A phenylalanine on a loop, close to an arginine and a stretch of largely nonpolar strand, marks the site considered here on a CBS domain-containing protein from Frondihabitans. The binder is an 80-residue minibinder. All structures and binding outcomes below come from computation rather than experiment.

Target sequence: MLDESGPDSWLVRRHDSSPPEALVEAFARGYKLTAWSLVESERHPLGVYTSKELAETAWWRHRDSSEDA

Starting binder: SPLARQAARQADAIFLRLAGVDPLGPSRRTRIRELKRILADLERLERNPNASDETRAFVQEMRRYVKLMIAYNEAVLAAQ

The predicted pose of the binder on its target:
């Protein structure tokens, strides 16, 4: 789910009470996706998307690919 | 100006290519290669004297983020 955290930013969560897993931000003429962590050095860019919903979908696909289990 | 509109269309086309780079693609090396091609096109377009200020700002914003994406993916490869 997308949880608005500011005028141009959304946190990606499994559920309302879940810790945030990714950050979607307005970028250029679309949105950028960042893997989110409390540890800043663990945050990293993932990609650019034409909608917030595509960015969120890409996060769930990325999570599946990264765990590769 | 027709030349300024052409530069704007080129910037839009590059944005769509960037949005089409699959972070789940079959190889990280392929991803880096495509990002580097996009970066080169952005740098060329940034030097286009016919681009409007708006187009130039858009290109510069994409170029900054593409550099971060390349750096991250190269760091992951180096840490194998």
């Amino acid at each position: 789910m997308l949880d608005e955290s500011g005028p141009d930013s959304w946190l990606v969560r499994r559920h309302d009470s879940s810790p945030p897993e990714a950050l979607v931000e307005a970028f250029a003429r679309g949105y950028k996706l960042t893997a989110w962590s409390l540890v800043e050095s663990e945050r990293h860019p993932l990609g650019v998307y034409t909608s917030k919903e595509l960015a969120e979908t890409a996060w769930w696909r990325h999570r599946d690919s990264s765990e590769d289990a | 100006s027709p030349l300024a509109r052409q530069a704007a269309r080129q910037a839009d086309a590059i944005f769509l290519r960037l949005a089409g780079v699959d972070p789940l693609g079959p190889s990280r090396r392929t991803r880096i290669r495509e990002l580097k091609r996009i970066l080169a096109d952005l740098e060329r377009l940034e030097r286009n004297p016919n681009a409007s200020d708006e187009t130039r700002a858009f290109v510069q914003e994409m170029r900054r983020y593409v550099k971060l994406m390349i750096a991250y993916n190269e760091a992951v490869l180096a840490a194998q």

That phenylalanine is target F27. From binder helix 3, Y65 lies against it and against target K32, P45 and V48, while E61 hydrogen-bonds to the backbone of target A28. From helix 1, D12 forms a salt bridge with target R29, and F15 and L18 cover target V48. Substitutions always refer to the binder, and the starting design is the first running best.

## Trial 1: D12E, L18E, A19I

With D12E, L18E and A19I in place, the binder is predicted to underperform the running best by a wide margin. No reliable bound structure emerges. L18E puts a charge where leucine met nonpolar target V48, a plausible cause that cannot be separated from the other changes.

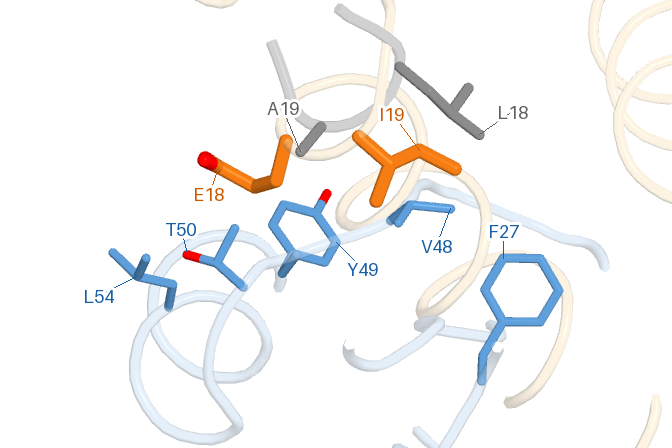
L18E and A19I overlaid on the earlier pose near target V48 and T50, with old side chains gray, new ones orange and target residues blue. The close-ups each come from a single predicted structure, whose polar contacts are dashed; the text goes by what most predictions agree on, which may be fewer bonds.

## Trial 2: D12L, L16F, A19K

The binder bearing D12L, L16F and A19K is expected to stick to the target far worse than the running best, and cannot be placed with confidence. Leucine cannot keep the salt bridge to target R29, and the larger residues at 16 and 19 may crowd target T50, which their predecessors only grazed.

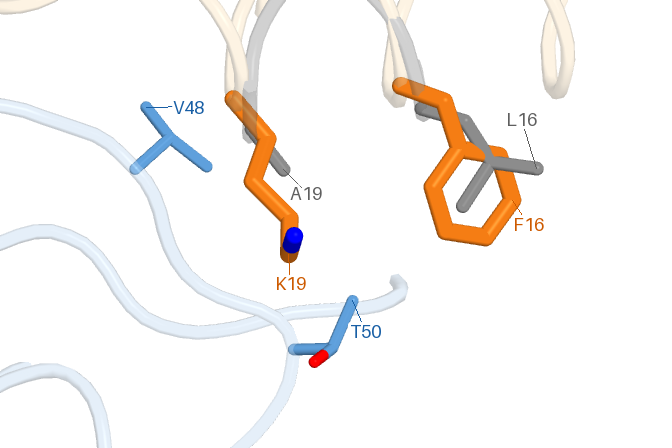
A19K and L16F beside target V48 and T50.

## Trial 3: D12P, A19E, M69F

Built from the running best, the D12P, A19E and M69F variant is predicted to be much the weaker binder. Its position on the target is uncertain. Proline may distort helix 1, glutamate brings charge near target V48, and phenylalanine may fit poorly where methionine met target P45 and G47.

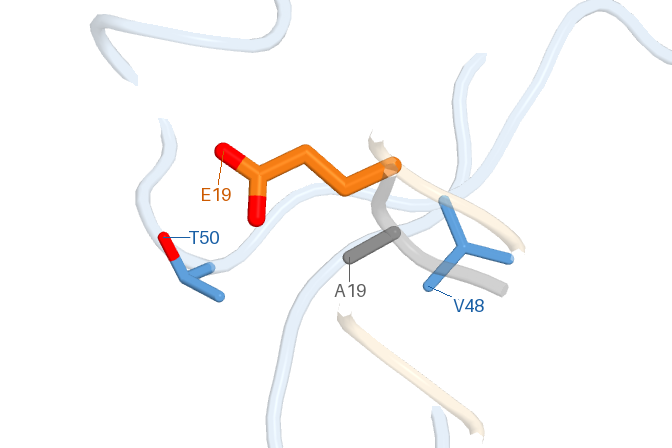
A19E overlaid on the earlier pose near target V48 and T50.

## Trial 4: F15Y, Y65I, L68Y

Carrying F15Y, Y65I and L68Y, the binder is computed to bind far worse than the running best. No dependable complex results. Isoleucine lacks both the ring of Y65 and the hydroxyl suited to its backbone hydrogen bonds with target L33 and G47, though the added hydroxyl at 15 or bulk at 68 could also matter.

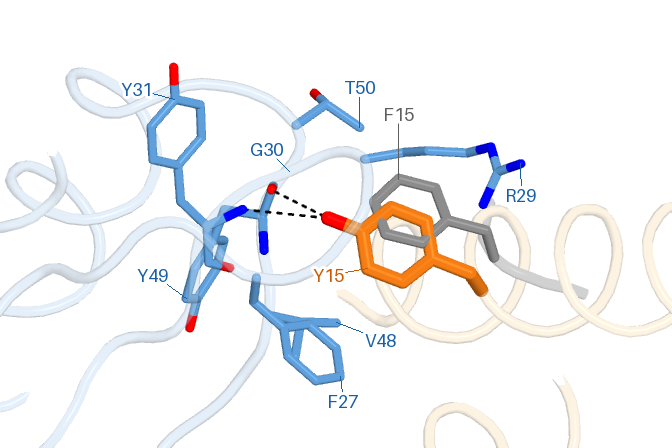
F15Y among target F27, R29, G30 and V48.

## Trial 5: P23T, E61G, Y65V

For the P23T, E61G and Y65V variant, the predicted affinity declines. Glycine loses the hydrogen bond to target A28, and valine reaches only target F27. Binder Y72 also loses its hydrogen bond to target H44. New contacts, including those between binder D22 and target Y49, apparently do not compensate.

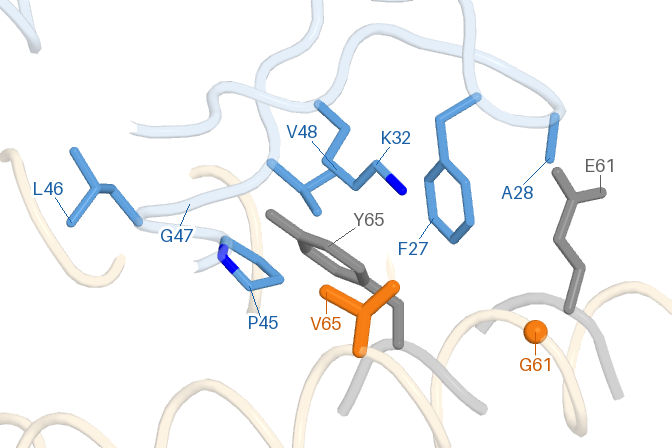
Y65V and E61G facing target F27, A28, K32 and P45.

## Trial 6: D12E, L24G, Y65W

With D12E, L24G and Y65W in place, the binder is predicted to outperform the running best, and all three are carried forward. E12 keeps the salt bridge to target R29, while G24 gives up contact with target R61, H62 and S65. W65 covers the same target residues as tyrosine, without the backbone hydrogen bonds. Its broader ring may suit this patch, but the trial does not isolate it.

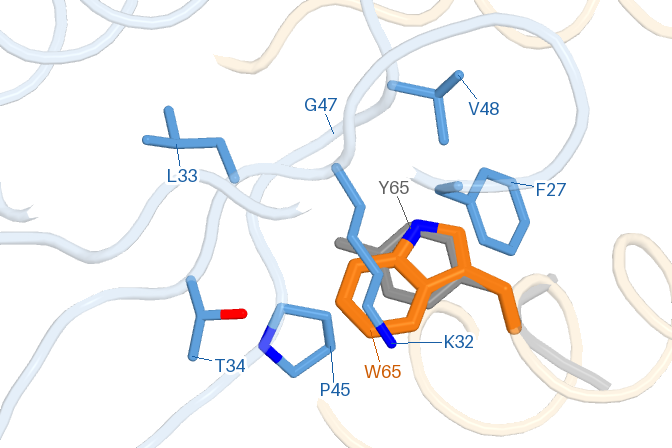
Y65W against target F27, K32, P45 and V48.

## Trial 7: L18W

The binder bearing L18W is expected to hold the target far less well than the running best. Leucine rested on target V48, whereas the variant has no trustworthy placement. Since tryptophan is also hydrophobic, its size is the likelier problem.

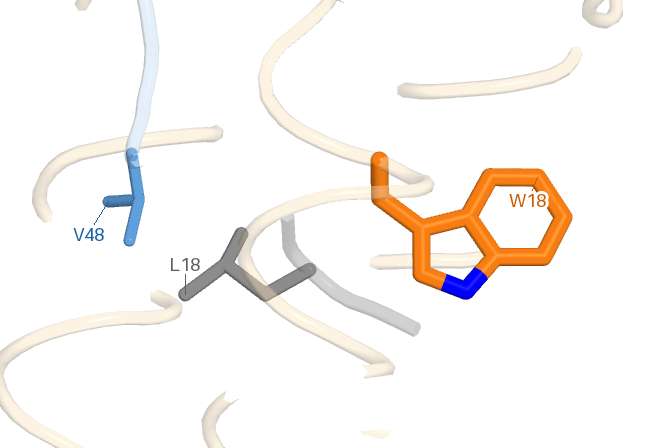
L18W overlaid on the earlier pose beside target V48.

## Trial 8: F58M

The F58M variant is the stronger predicted binder and becomes the running best. Like phenylalanine, methionine lies against target A28 and R29, and its flexibility may suit that loop. Binder E12 gains packing on R29, but other contacts disappear, including a salt bridge from binder E54 to that arginine, so the contacts do not clearly explain the gain.

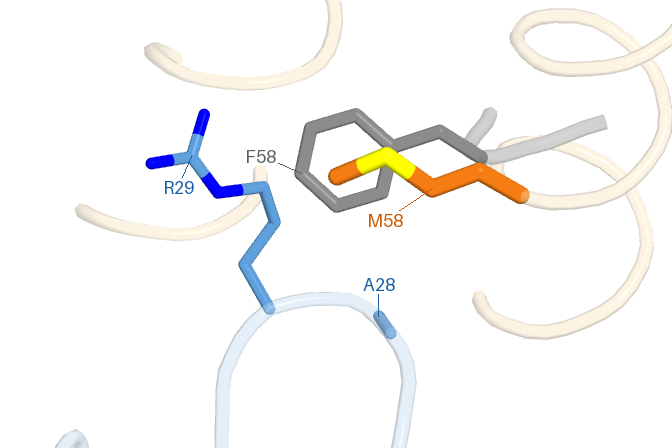
F58M beside target A28 and R29.

## Trial 9: W65D

Carrying W65D, the binder is modelled as binding far worse than the running best, with no convincing bound arrangement. A short, charged side chain probably cannot replace the ring's packing on target F27, K32 and P45, even with the lysine's positive charge nearby.

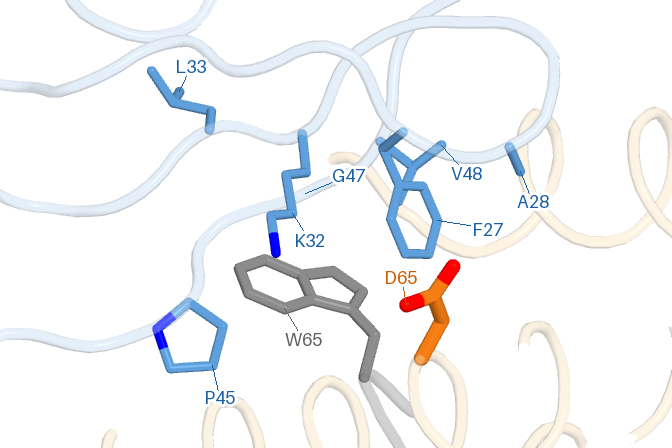
W65D overlaid on the earlier pose near target F27, K32 and P45.

## Trial 10: L16D

For the L16D variant, the computed affinity improves, and the substitution is kept. Leucine only brushed target T50, and aspartate makes no lasting contact, while binder M62 gains packing on target A28. The benefit may be indirect, with a polar residue better suited to the interface's edge.

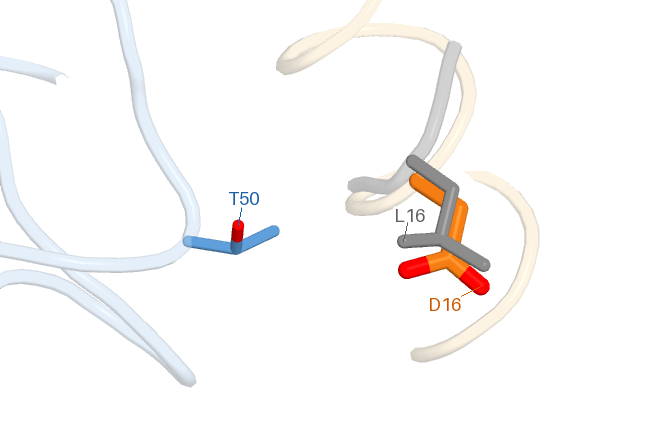
L16D near target T50.

## Trial 11: F15I, E61D, L68F

With F15I, E61D and L68F in place, the binder is predicted to fall far below the running best. Its placement becomes unreliable. Isoleucine may not span target F27 through G30 and V48 as F15 did, and aspartate may be too short to reach the backbone of target A28. Neither effect is isolated.

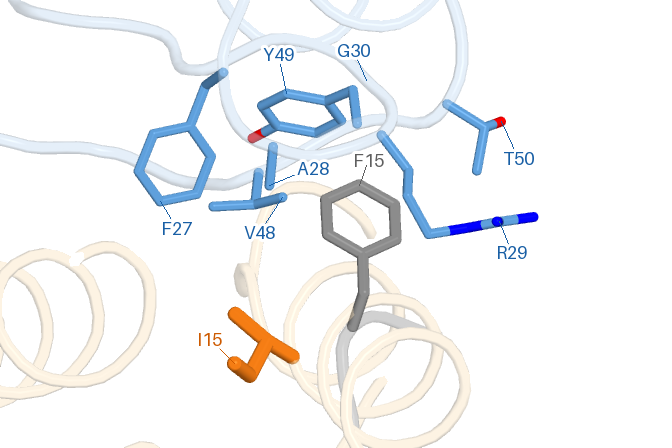
F15I overlaid on the earlier pose near target F27, A28, R29, G30 and V48.

## Trial 12: E12Y, L18I, M62L

The binder bearing E12Y, L18I and M62L is expected to stick less well than the running best. Y12 and I18 still meet target R29 and V48, respectively. L62 retains target F27 but loses A28, and binder E61 loses its hydrogen bond there too, suggesting a looser fit against this loop.

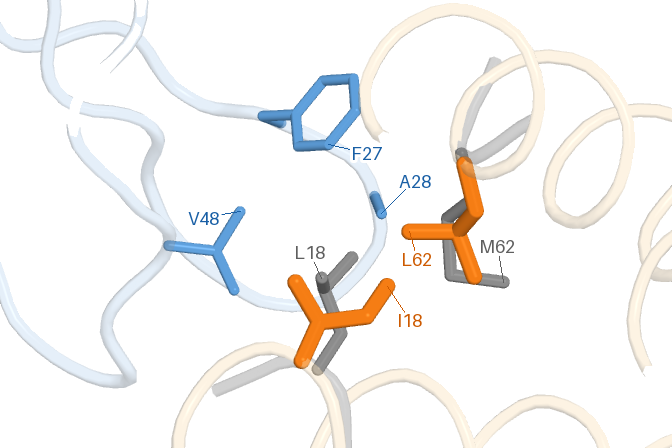
M62L and L18I with target F27, A28 and V48.

## Trial 13: Q10S, R47K, M69A

The variant combining Q10S, R47K and M69A is computed to be the stronger binder and replaces the running best. Positions 10 and 47 make no consistent target contact before or after. Alanine largely withdraws from target P45, while binder W65 gains target L46 and G47, and binder P23 also settles on L46. A smaller residue at 69 may make room for the tryptophan, although the three changes share the credit.

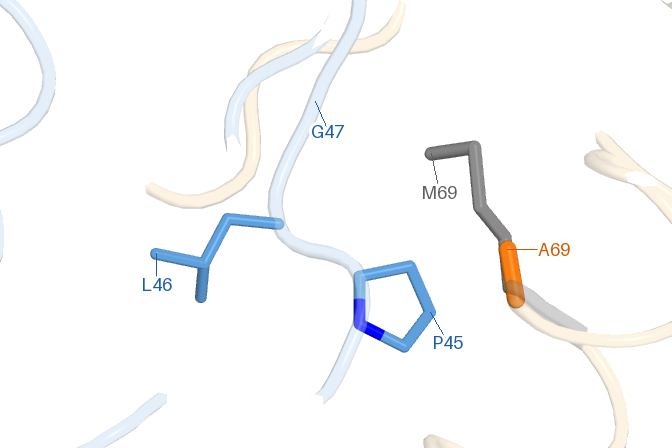
M69A beside target P45, L46 and G47.

## Trial 14: G24A, W65Y, Y72E

Carrying G24A, W65Y and Y72E, the binder is predicted to bind much worse than the running best. Position 24 stays uninvolved, but tyrosine at 65 no longer reaches target L46 and G47. E72 loses both the hydrogen bond to target H44 and the packing on H44 and P45. Reduced aromatic coverage of this strand is a likely cause.

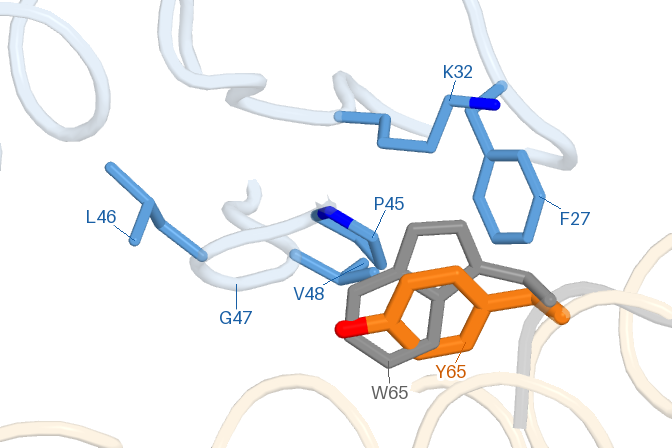
W65Y facing target F27, P45, L46 and G47.

## Trial 15: R28Y

For the R28Y variant, the predicted affinity declines sharply, and no credible complex is found. Binder R28, on helix 2, only skimmed target D68. A lost charge attraction is possible, but so slight a contact does not explain so large an effect.

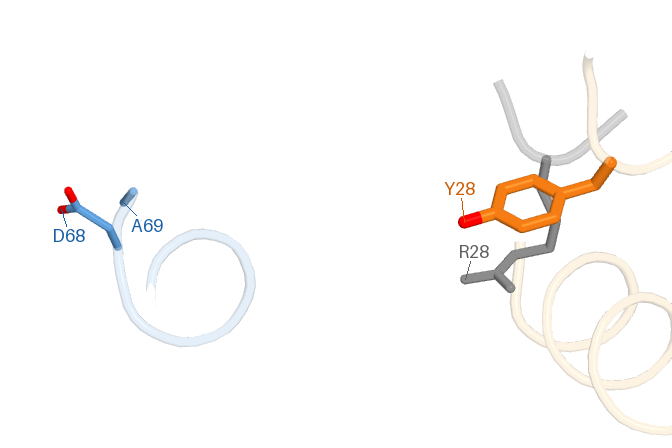
R28Y near target D68 and A69.

## Trial 16: E12D

With E12D in place, the binder roughly matches the running best in predicted affinity, so E12 stays. Aspartate keeps the packing on target R29 and adds a salt bridge and a backbone hydrogen bond. These extra contacts bring no evident benefit, and either acid appears to serve.

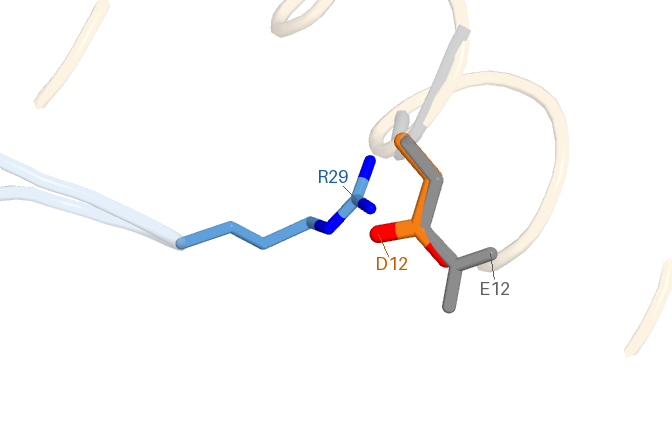
E12D beside target R29.

## Trial 17: W65M

The binder bearing W65M is expected to stick far worse than the running best, and has no well-defined bound position. Hydrophobicity alone seems insufficient, since methionine lacks the broad face that tryptophan spreads over target F27, K32 and P45 through V48.

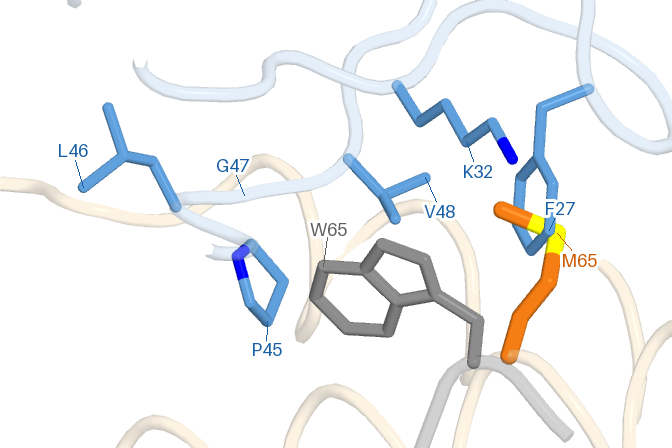
W65M overlaid on the earlier pose near target F27, K32 and P45 through V48.

## Trial 18: E12D, G24L, E61Y

Built from the running best, the E12D, G24L and E61Y variant is by far the weaker predicted binder. E12D was neutral alone, and L24 makes no stable target contact. Suspicion therefore falls on Y61, which still meets target F27 but loses the hydrogen bond to target A28.

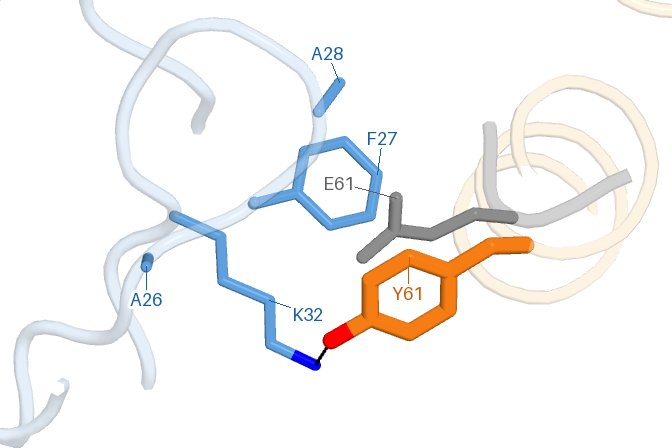
E61Y beside target F27 and A28.

## Trial 19: E61V

Carrying E61V, the binder is computed to bind far worse than the running best. Valine likewise keeps contact with target F27 and loses the bond to the A28 backbone. This single substitution supports the inference that packing cannot replace glutamate's hydrogen bond.

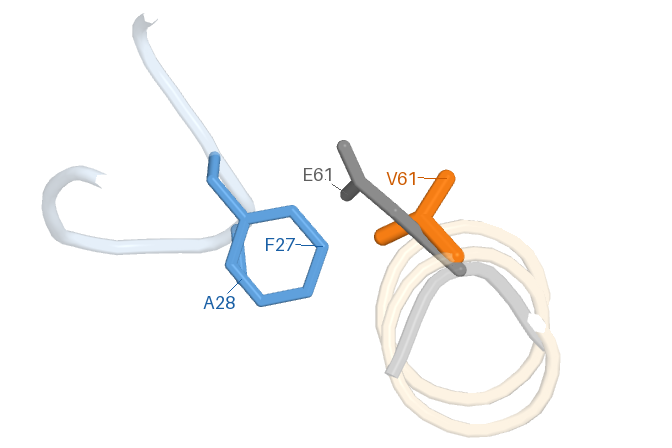
E61V beside target F27 and A28.

## What the target wants

The best design overall comes from trial 13 and is predicted to bind far better than the start. It carries Q10S, E12 in place of D12, L16D, L24G, R47K, F58M, Y65W and M69A.

Final binder: SPLARQAARSAEAIFDRLAGVDPGGPSRRTRIRELKRILADLERLEKNPNASDETRAMVQEMRRWVKLAIAYNEAVLAAQ

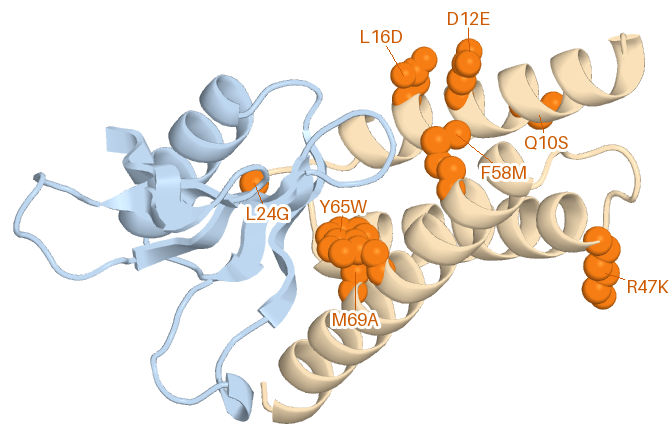
The final complex, with the target pale blue, the binder pale orange and side chains that differ from the start as orange spheres.

The predictions most clearly favor tryptophan at binder position 65, spanning target F27 and the strand from P45 to V48, and glutamate at 61, bonded to the backbone of target A28. They also favor methionine at 58 and aspartate at 16, and accept either acid at 12 beside target R29. Leucine at 18 suits target V48. Support for F15 over target R29 and V48, Y72 against target H44, and a small residue at 69 comes only from combined substitutions.

The predictions disfavor smaller or charged side chains at 65, loss of the hydrogen bond at 61, a bulky ring at 18 and tyrosine in place of binder R28. More tentatively, they argue against charge at 18 or 19, next to target V48.